# Minibinder interface with a hydrogenase maturation protease

A phenylalanine on a loop, a few residues past a pair of aspartates, marks this site on the hydrogenase maturation protease of a Saprospiraceae bacterium. Beside it, helices present valine, leucine and tyrosine side chains, bordered by glutamates.

Target sequence: MQDINNESTIVIGIGNCGRSDDGLGWALAEHIEESGRFKGDVQLRYQLQVEDAELISHYDQVVFIDAFAAQVENGYRTEKVVASDDFSFSTHEVAPEAIMYLCQNLYKVKPRASILLIGGKSWDMKIGLSPYAKANLRKAIAYFNEVMTEKVYLVNK

Starting 66-residue binder: RRRATEAGRRMFRIAFNLARRVAEGFVAAGRDEITNEWIARNYPGFTPEETDLIVRLTRLFIRALQ

In silico complex, binder last:
């Protein structure tokens, strides 16, 4: 993730605030929007839909934010999202890789795509993040703030 | 992120290719109003949820072809 703090970047927070740590994607996305420091656009989704490919096609870069159930060393990780038809694509759920595949194959544009995954451990039907998820969210916030202030530099972390 | 099963890949390709073909026909006929009922009538054998996905993809293709 680099050069993200501009009007041609969209952040999409994915999750469900009613399921404990599945609210992590929304929590970071809302924090980014509320900070007033991010110049791009912010959207929230329960899950991605095929129409999001059209939305994303108007941007140079998309950053997806989601929770995941794996334990990670620093509480979060980032990955490049590569367009692929080899990921889940159903009436109920469309993977980021499938969305980017649609974007490239319908609109003939190739936005840069990354996903920021934040570690969670509680998926109960309740509002609120676990202490584990809150600690990881703070680390992800710090990371995102650092990347927003780094114009063209890559920091090896 | 879950990798697609063989059945899931087949459904994705069927829906994608059908949506493109239907959209091309609608644009050629000067039409842009695709509905779930139209797909269900003309291409039976999909669940209501699959029909909805095909229609939504078709609308995206129609917009992309214009």
């Amino acid at each position: 993730m680099q050069d993200i703090n501009n009007e041609s970047t969209i952040v999409i927070g994915i999750g469900n605030c009613g399921r404990s740590d599945d609210g992590l994607g929304w929590a970071l996305a809302e924090h980014i929007e509320e900070s007033g420091r991010f110049k791009g656009d912010v959207q929230l989704r329960y899950q991605l839909q095929v129409e999001d490919a059209e939305l994303i096609s108007h941007y140079d870069q998309v950053v997806f934010i989601d929770a995941f159930a794996a334990q990670v060393e620093n509480g979060y990780r980032t990955e490049k999202v590569v367009a692929s038809d080899d990921f889940s694509f159903s009436t109920h759920e469309v993977a980021p890789e499938a969305i980017m595949y649609l974007c490239q194959n319908l609109y003939k544009v190739k936005p840069r795509a990354s996903i920021l995954l934040i570690g969670g451990k509680s998926w109960d039907m309740k509002i609120g993040l676990s202490p584990y998820a809150k600690a990881n969210l703070r680390k992800a916030i710090a990371y995102f703030n650092e990347v927003m202030t780094e114009k063209v530099y890559l920091v090896n972390k | 992120r879950r990798r697609a099963t063989e059945a899931g890949r087949r459904m994705f390709r069927i829906a994608f290719n059908l949506a493109r073909r239907v959209a091309e026909g609608f644009v050629a006929a000067g039409r842009d109003e695709i509905t779930n009922e139209w797909i269900a009538r003309n291409y039976p054998g999909f669940t209501p949820e699959e029909t909805d996905l095909i229609v939504r993809l078709t609308r995206l293709f129609i917009r992309a072809l214009q």

All structures and binding outcomes here are computed, and none is measured in an experiment.

The binder's N-terminal loop lies along target residues Asp86 to Ser88. Its first and third helices meet the target's Phe89, Val50, Leu102 and Leu106, while its arginines pair with surrounding acids. Each trial makes mutations in the working design, the best binder up to that point.

## The binder's helices

Trial 1. With lysine in place of Arg56 and glycine in place of Ala64, the complex is predicted to form much less readily. On the third helix, Arg56 hydrogen-bonds to target Gln49, lies against Val50 and forms a salt bridge with Glu51, while binder Ala64 touches target Tyr107. The variant has no reliable placement. Lysine keeps the charge but lacks arginine's broad hydrogen-bonding group, and glycine tends to loosen helices, so either could be responsible.

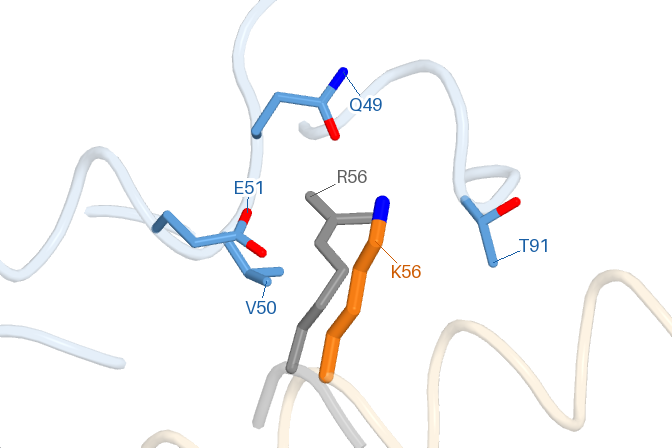
Lysine (orange) in place of Arg56 (gray), with target Gln49, Val50, Glu51 and Thr91 in blue. Dashes in these pictures mark polar contacts in a single prediction; the text follows the consensus of the predictions, so the two can differ.

Trial 2. After taking leucine in place of Phe12 and tyrosine in place of both Glu49 and Leu57, the binder is expected to show a large loss in affinity. Its Phe12 and Leu57 converge on target Phe89 and Leu102 from different helices, and its Glu49 meets target Thr91. No dependable binding arrangement emerges. Shrinking one central side chain while enlarging another may spoil their shared fit.

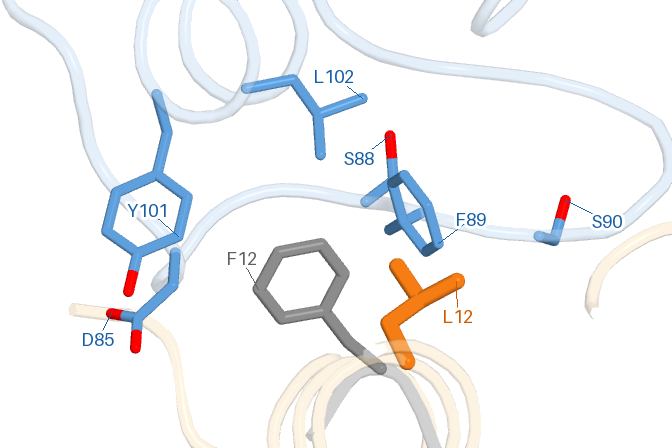
Leucine in place of Phe12, overlaid on the earlier pose, with target Asp85, Phe89, Tyr101 and Leu102.

Trial 3. Computed against the working design, leucine in place of Arg10 with tyrosine in place of Asn17 is negative for binding. Neither first-helix position touches the target steadily, before or after. Binder Ala64 loses contact with target Tyr107, but the contacts offer no direct explanation.

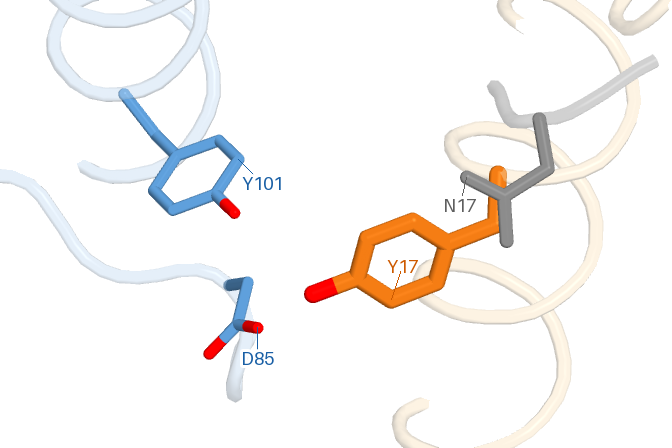
Tyrosine in place of Asn17, with target Asp85 and Tyr101.

Trial 4. For aspartate in place of Asn36 and phenylalanine in place of Trp38, the predicted verdict is neutral. Both sit on the second helix, where neither old nor new side chains engage the target, which fits the result. The starting sequence remains the working design.

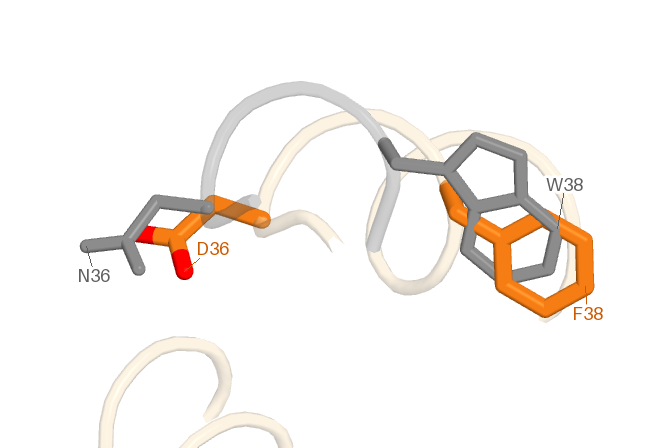
Aspartate in place of Asn36 and phenylalanine in place of Trp38, with no target residue close enough to draw.

Trial 5. The takeaway for tyrosine in place of Phe12, leucine in place of Arg13 and isoleucine in place of Leu57 is that predicted binding deteriorates sharply. Binder Arg13 pairs with target Asp85, a salt bridge leucine cannot make. The other mutations bring a hydroxyl and different branching to the hydrophobic patch at target Phe89 and Leu102. The variant's position is uncertain, and the effects cannot be separated.

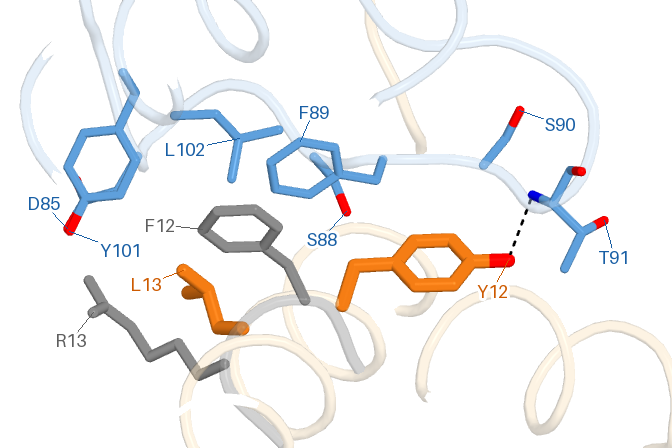
Tyrosine in place of Phe12 and leucine in place of Arg13, with target Asp85, Phe89, Tyr101 and Leu102.

Trial 6. Due to methionine in place of Ala15 and tyrosine in place of Trp38, the modelled interaction is reinforced. These positions, on the first and second helices, have no lasting target contact before or after, although binder Leu53 now reaches target Val50. The benefit may be indirect, through how the helices settle together. Both mutations enter the working design.

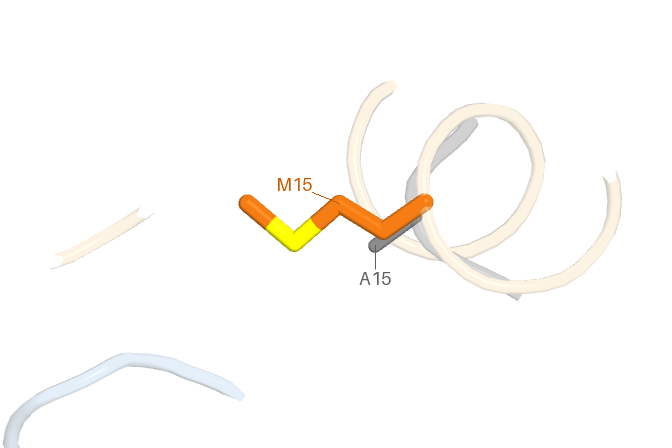
Methionine in place of Ala15, with no target residue close enough to draw.

## The Phe89 loop and the acidic rim

Trial 7. With serine in place of Ala4 and valine in place of Leu53, the complex is predicted to form much less readily. In the binder's loop, Ser4 still hydrogen-bonds to the backbone of target Asp86 but loses alanine's contact with Phe87. The shorter Val53 keeps target Phe89 and exchanges Val50 for Thr91. Binder Met15 gains target Phe89, while binder Arg1 leaves target Glu79, Pro96 and Glu97. Looser seating of both loop and helix is a plausible cause.

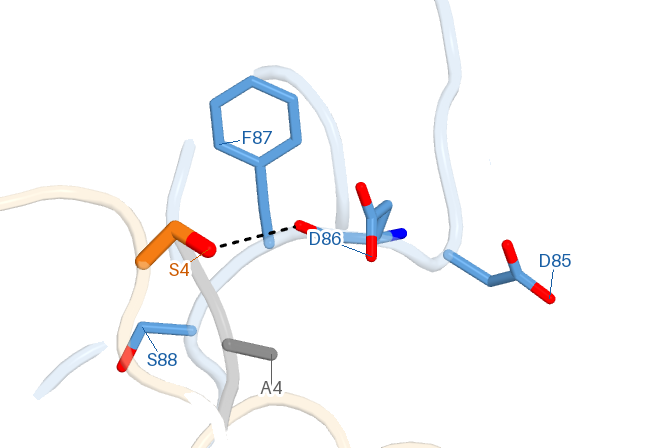
Serine in place of Ala4, with target Asp85, Asp86, Phe87 and Ser88.

Trial 8. After taking serine in place of Ala4, alanine in place of Glu37 and methionine in place of Leu65, the binder is expected to lose affinity relative to the working design. Here Ser4 preserves both the backbone bond to target Asp86 and the contact with Phe87. The other mutated positions stay off the target, and binder Ala64 gains target Leu106. These contacts do not explain the loss.

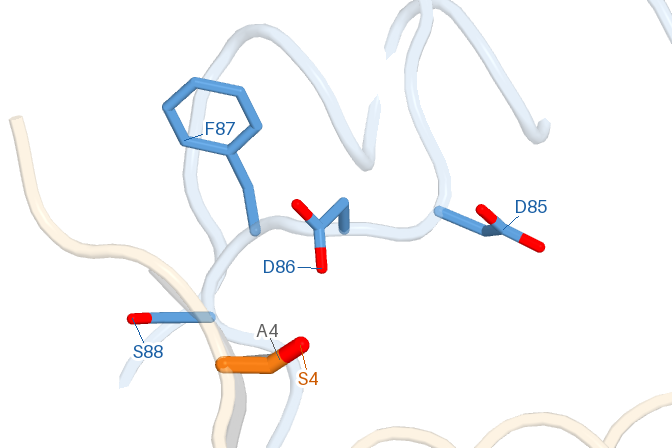
Serine in place of Ala4, beside target residues Asp85 to Ser88.

Trial 9. Computed against the working design, histidine in place of both Glu50 and Arg56 is strongly negative for binding. Binder Glu50 only grazes target Thr91, whereas binder Arg56 engages target Gln49, Val50 and Glu51. The variant cannot be placed with confidence. Histidine is shorter than arginine and mostly uncharged, so losing the salt bridge could contribute, though the Glu50 mutation may also matter.

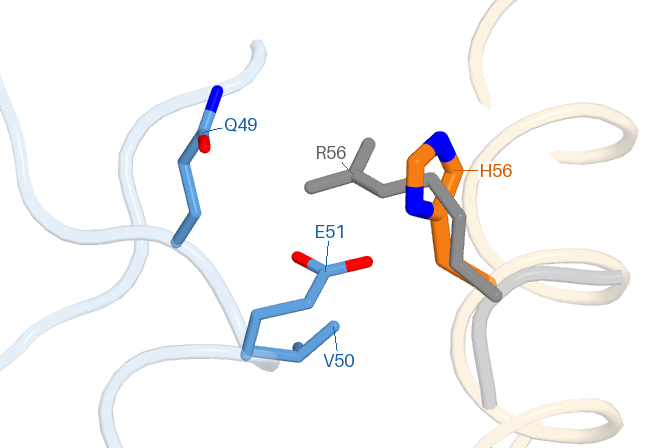
Histidine in place of Arg56, with target Gln49, Val50 and Glu51.

Trial 10. For serine in place of Ala4, phenylalanine in place of Met11 and aspartate in place of Asn36, the predicted verdict is a large gain. Where Met11 has no steady contact, Phe11 reaches from the first helix to target Phe89 and Ser90, offering an aromatic partner for the target's ring. Binder Ser4 keeps its backbone bond to target Asp86 and adds a hydrogen bond to the Phe87 backbone, while binder Asp36 stays clear.

Nearby, binder Phe12 gains target Ala98, and binder Met15 meets target Phe89 as binder Leu57 leaves it. Fuller coverage of the target loop plausibly explains the gain, although no mutation is tested alone. All three are carried forward.

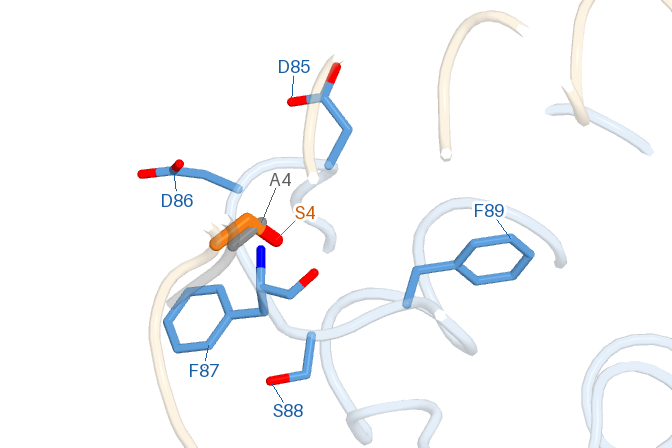
Serine in place of Ala4, with target Asp86, Phe87 and Phe89.

Trial 11. The takeaway for arginine in place of Ser4 and isoleucine in place of Leu53 is that predicted binding deteriorates greatly. Arg4 forms a salt bridge with target Asp86 but gives up the hydrogen bonds to the target backbone. Binder Ile53 retains target Phe89 while losing Val50 and Thr91, and binder Arg2 takes over from Arg1 at target Glu79 and Pro96. The added charge pairing apparently cannot offset the lost fit.

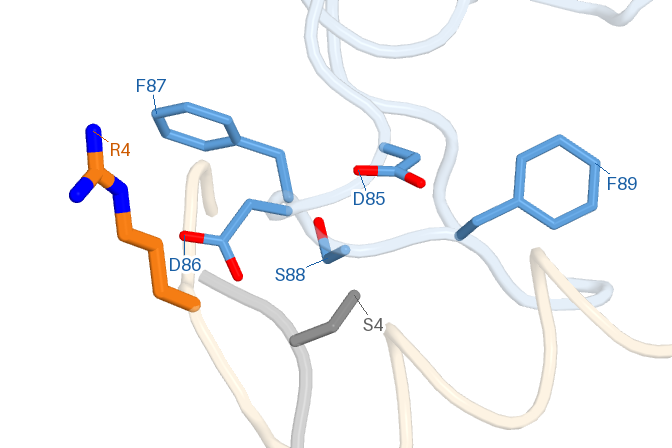
Arginine in place of Ser4, beside target residues Asp85 to Phe89.

Trial 12. Due to threonine in place of Ser4 and methionine in place of Leu65, the modelled interaction is reinforced. Thr4 keeps the backbone bond to target Asp86 and rests against Phe87 instead of hydrogen-bonding to it, perhaps helped by its extra methyl group. Binder Arg3 gains close contact with target Asp86, while binder Arg2 loses its hydrogen bonding to target Ser88. The new Met65 has no steady contact but could contribute indirectly. Both mutations join the working design.

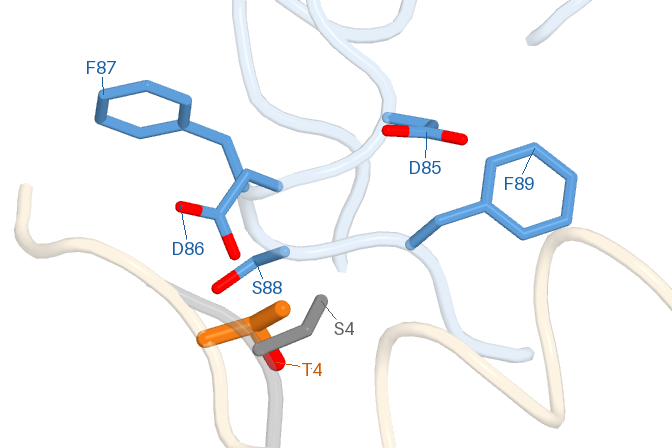
Threonine in place of Ser4, with target Asp86, Phe87 and Ser88.

Trial 13. With isoleucine in place of Phe11 and tyrosine in place of Met15, the complex is predicted to form far less readily. Phe11 covers target Phe89 and Ser90, whereas Ile11 merely brushes Phe89. The new Tyr15 touches that ring as methionine does. Binder Arg1 and Arg3 also lose close packing with target Ile115 and Asp86, respectively. The result fits a preference for an aromatic at position 11, though tyrosine's bulk may share the blame.

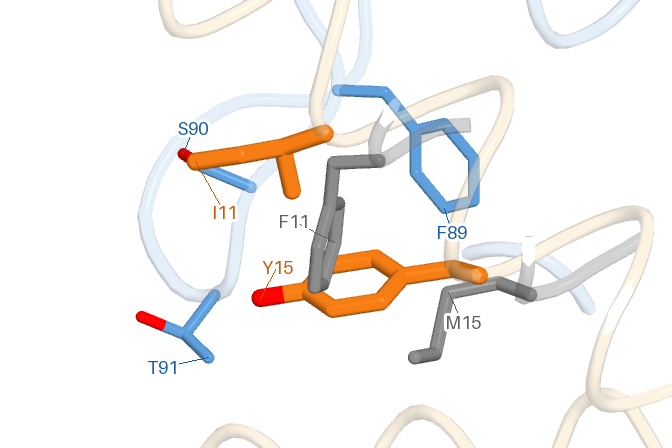
Isoleucine in place of Phe11 and tyrosine in place of Met15, with target Phe89, Ser90 and Thr91.

## The hydrophobic surface around target Val50 and Leu102

Trial 14. After taking aspartate in place of Arg3 and alanine in place of Leu60, the binder is expected to lose affinity. Arg3 pairs with target Asp86 and lies against Phe87, while the new aspartate, possibly repelled by Asp86, only skims target Glu93. Binder Leu60 spans target Val50, Glu51, Glu54 and Leu106, but alanine scarcely reaches Leu106 and Tyr107. The binder shifts, and its Arg1 moves from target Glu79 toward Asp22.

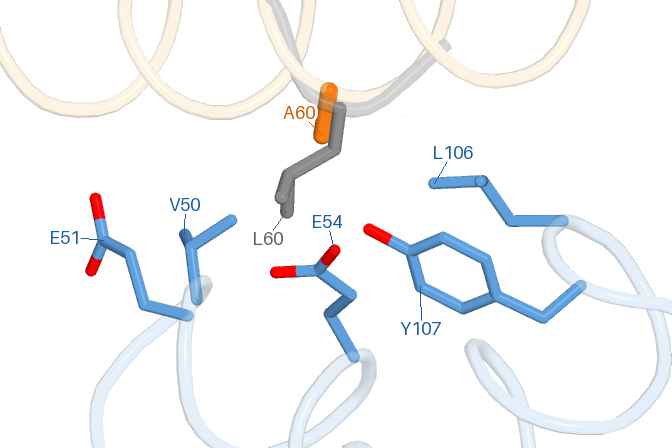
Alanine in place of Leu60, with target Val50, Glu51, Glu54, Leu106 and Tyr107.

Trial 15. Computed against the working design, phenylalanine in place of Leu53 with tyrosine in place of Phe61 is strongly negative for binding. Leu53 fits among target Val50, Phe89 and Thr91, and binder Phe61 meets target Leu106. The variant has no convincing bound position. A ring may crowd the first site, and a hydroxyl may suit the nonpolar second site poorly.

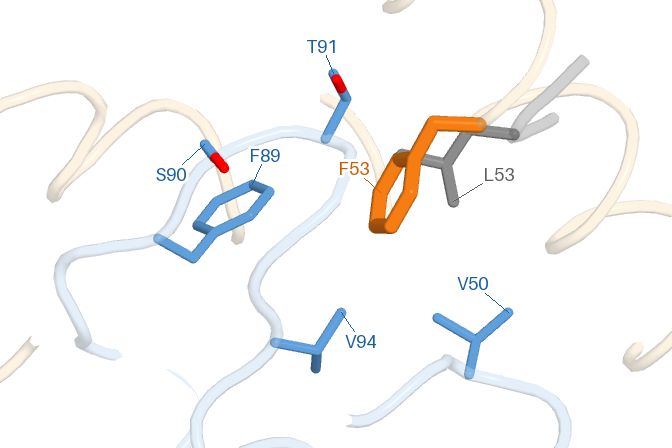
Phenylalanine in place of Leu53, with target Val50, Phe89 and Thr91.

Trial 16. For tyrosine in place of Glu49 and valine in place of Leu57, the predicted verdict is a large loss. Position 49 moves from target Thr91 to His92, and position 57 from target Leu102 to Val50. The binder sits differently, and its Arg1 loses target Glu79, Pro96 and Glu97. New contacts from binder Arg2 and Thr4 to the target apparently do not compensate. Valine's short reach or tyrosine's bulk could drive the shift.

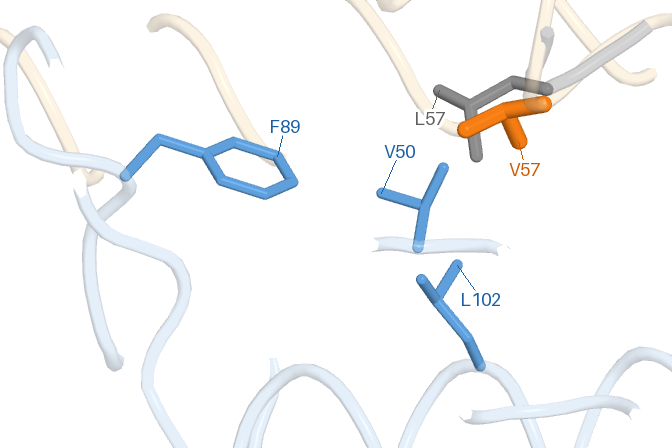
Valine in place of Leu57, with target Val50, Phe89 and Leu102.

Trial 17. The takeaway for tyrosine in place of Phe12 and phenylalanine in place of Leu60 is that predicted binding deteriorates severely. Phe12 nests among target Asp85, Phe89, Ala98, Tyr101 and Leu102, while binder Leu60 bridges target Val50 and Leu106. No trustworthy complex emerges, which suggests that at least one of these spaces cannot accept the larger side chain.

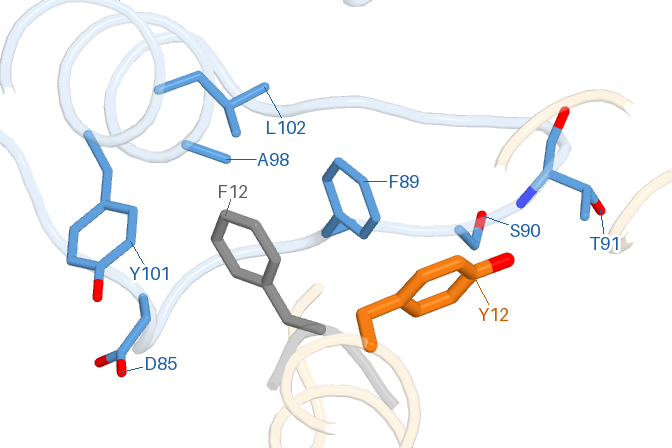
Tyrosine in place of Phe12, overlaid on the earlier pose, with target Phe89, Ala98, Tyr101 and Leu102.

## The whole interface

The overall best is the design from trial 12, with a confidently modelled interface and much better predicted binding than the start. Its new residues are Thr4, Phe11, Met15, Asp36, Tyr38 and Met65.

Final sequence: RRRTTEAGRRFFRIMFNLARRVAEGFVAAGRDEITDEYIARNYPGFTPEETDLIVRLTRLFIRAMQ

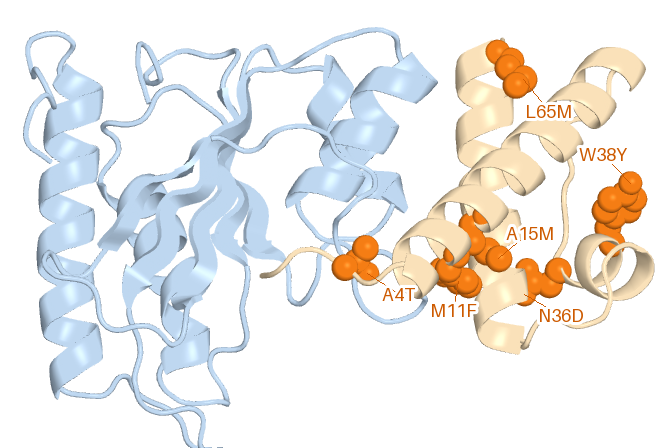
The final complex, with the target pale blue, the binder pale orange and side chains that differ from the start as orange spheres.

The predictions favor a close hydrophobic fit around target Phe89, supplied by phenylalanines at binder positions 11 and 12, methionine at 15 and leucine at 53. Binder Phe16, Leu57, Leu60, Phe61 and Ala64 extend this surface over the target's helices. At binder position 4, they favor a small residue such as threonine that keeps the backbone bond to target Asp86.

Around the rim, they favor arginines facing acids: binder Arg1 at target Glu79 and Glu97, binder Arg3 and Arg9 at target Asp86, binder Arg13 at target Asp85, and binder Arg56 and Arg63 at target Glu51 and Glu54.

Because every trial combines mutations, single-position preferences remain inferences. With that limit, the predictions favor avoiding tyrosine at binder positions 12, 49 and 61, any resizing or rebranching of the leucines at 53, 57 and 60, and replacement of the arginines at 3, 13 and 56.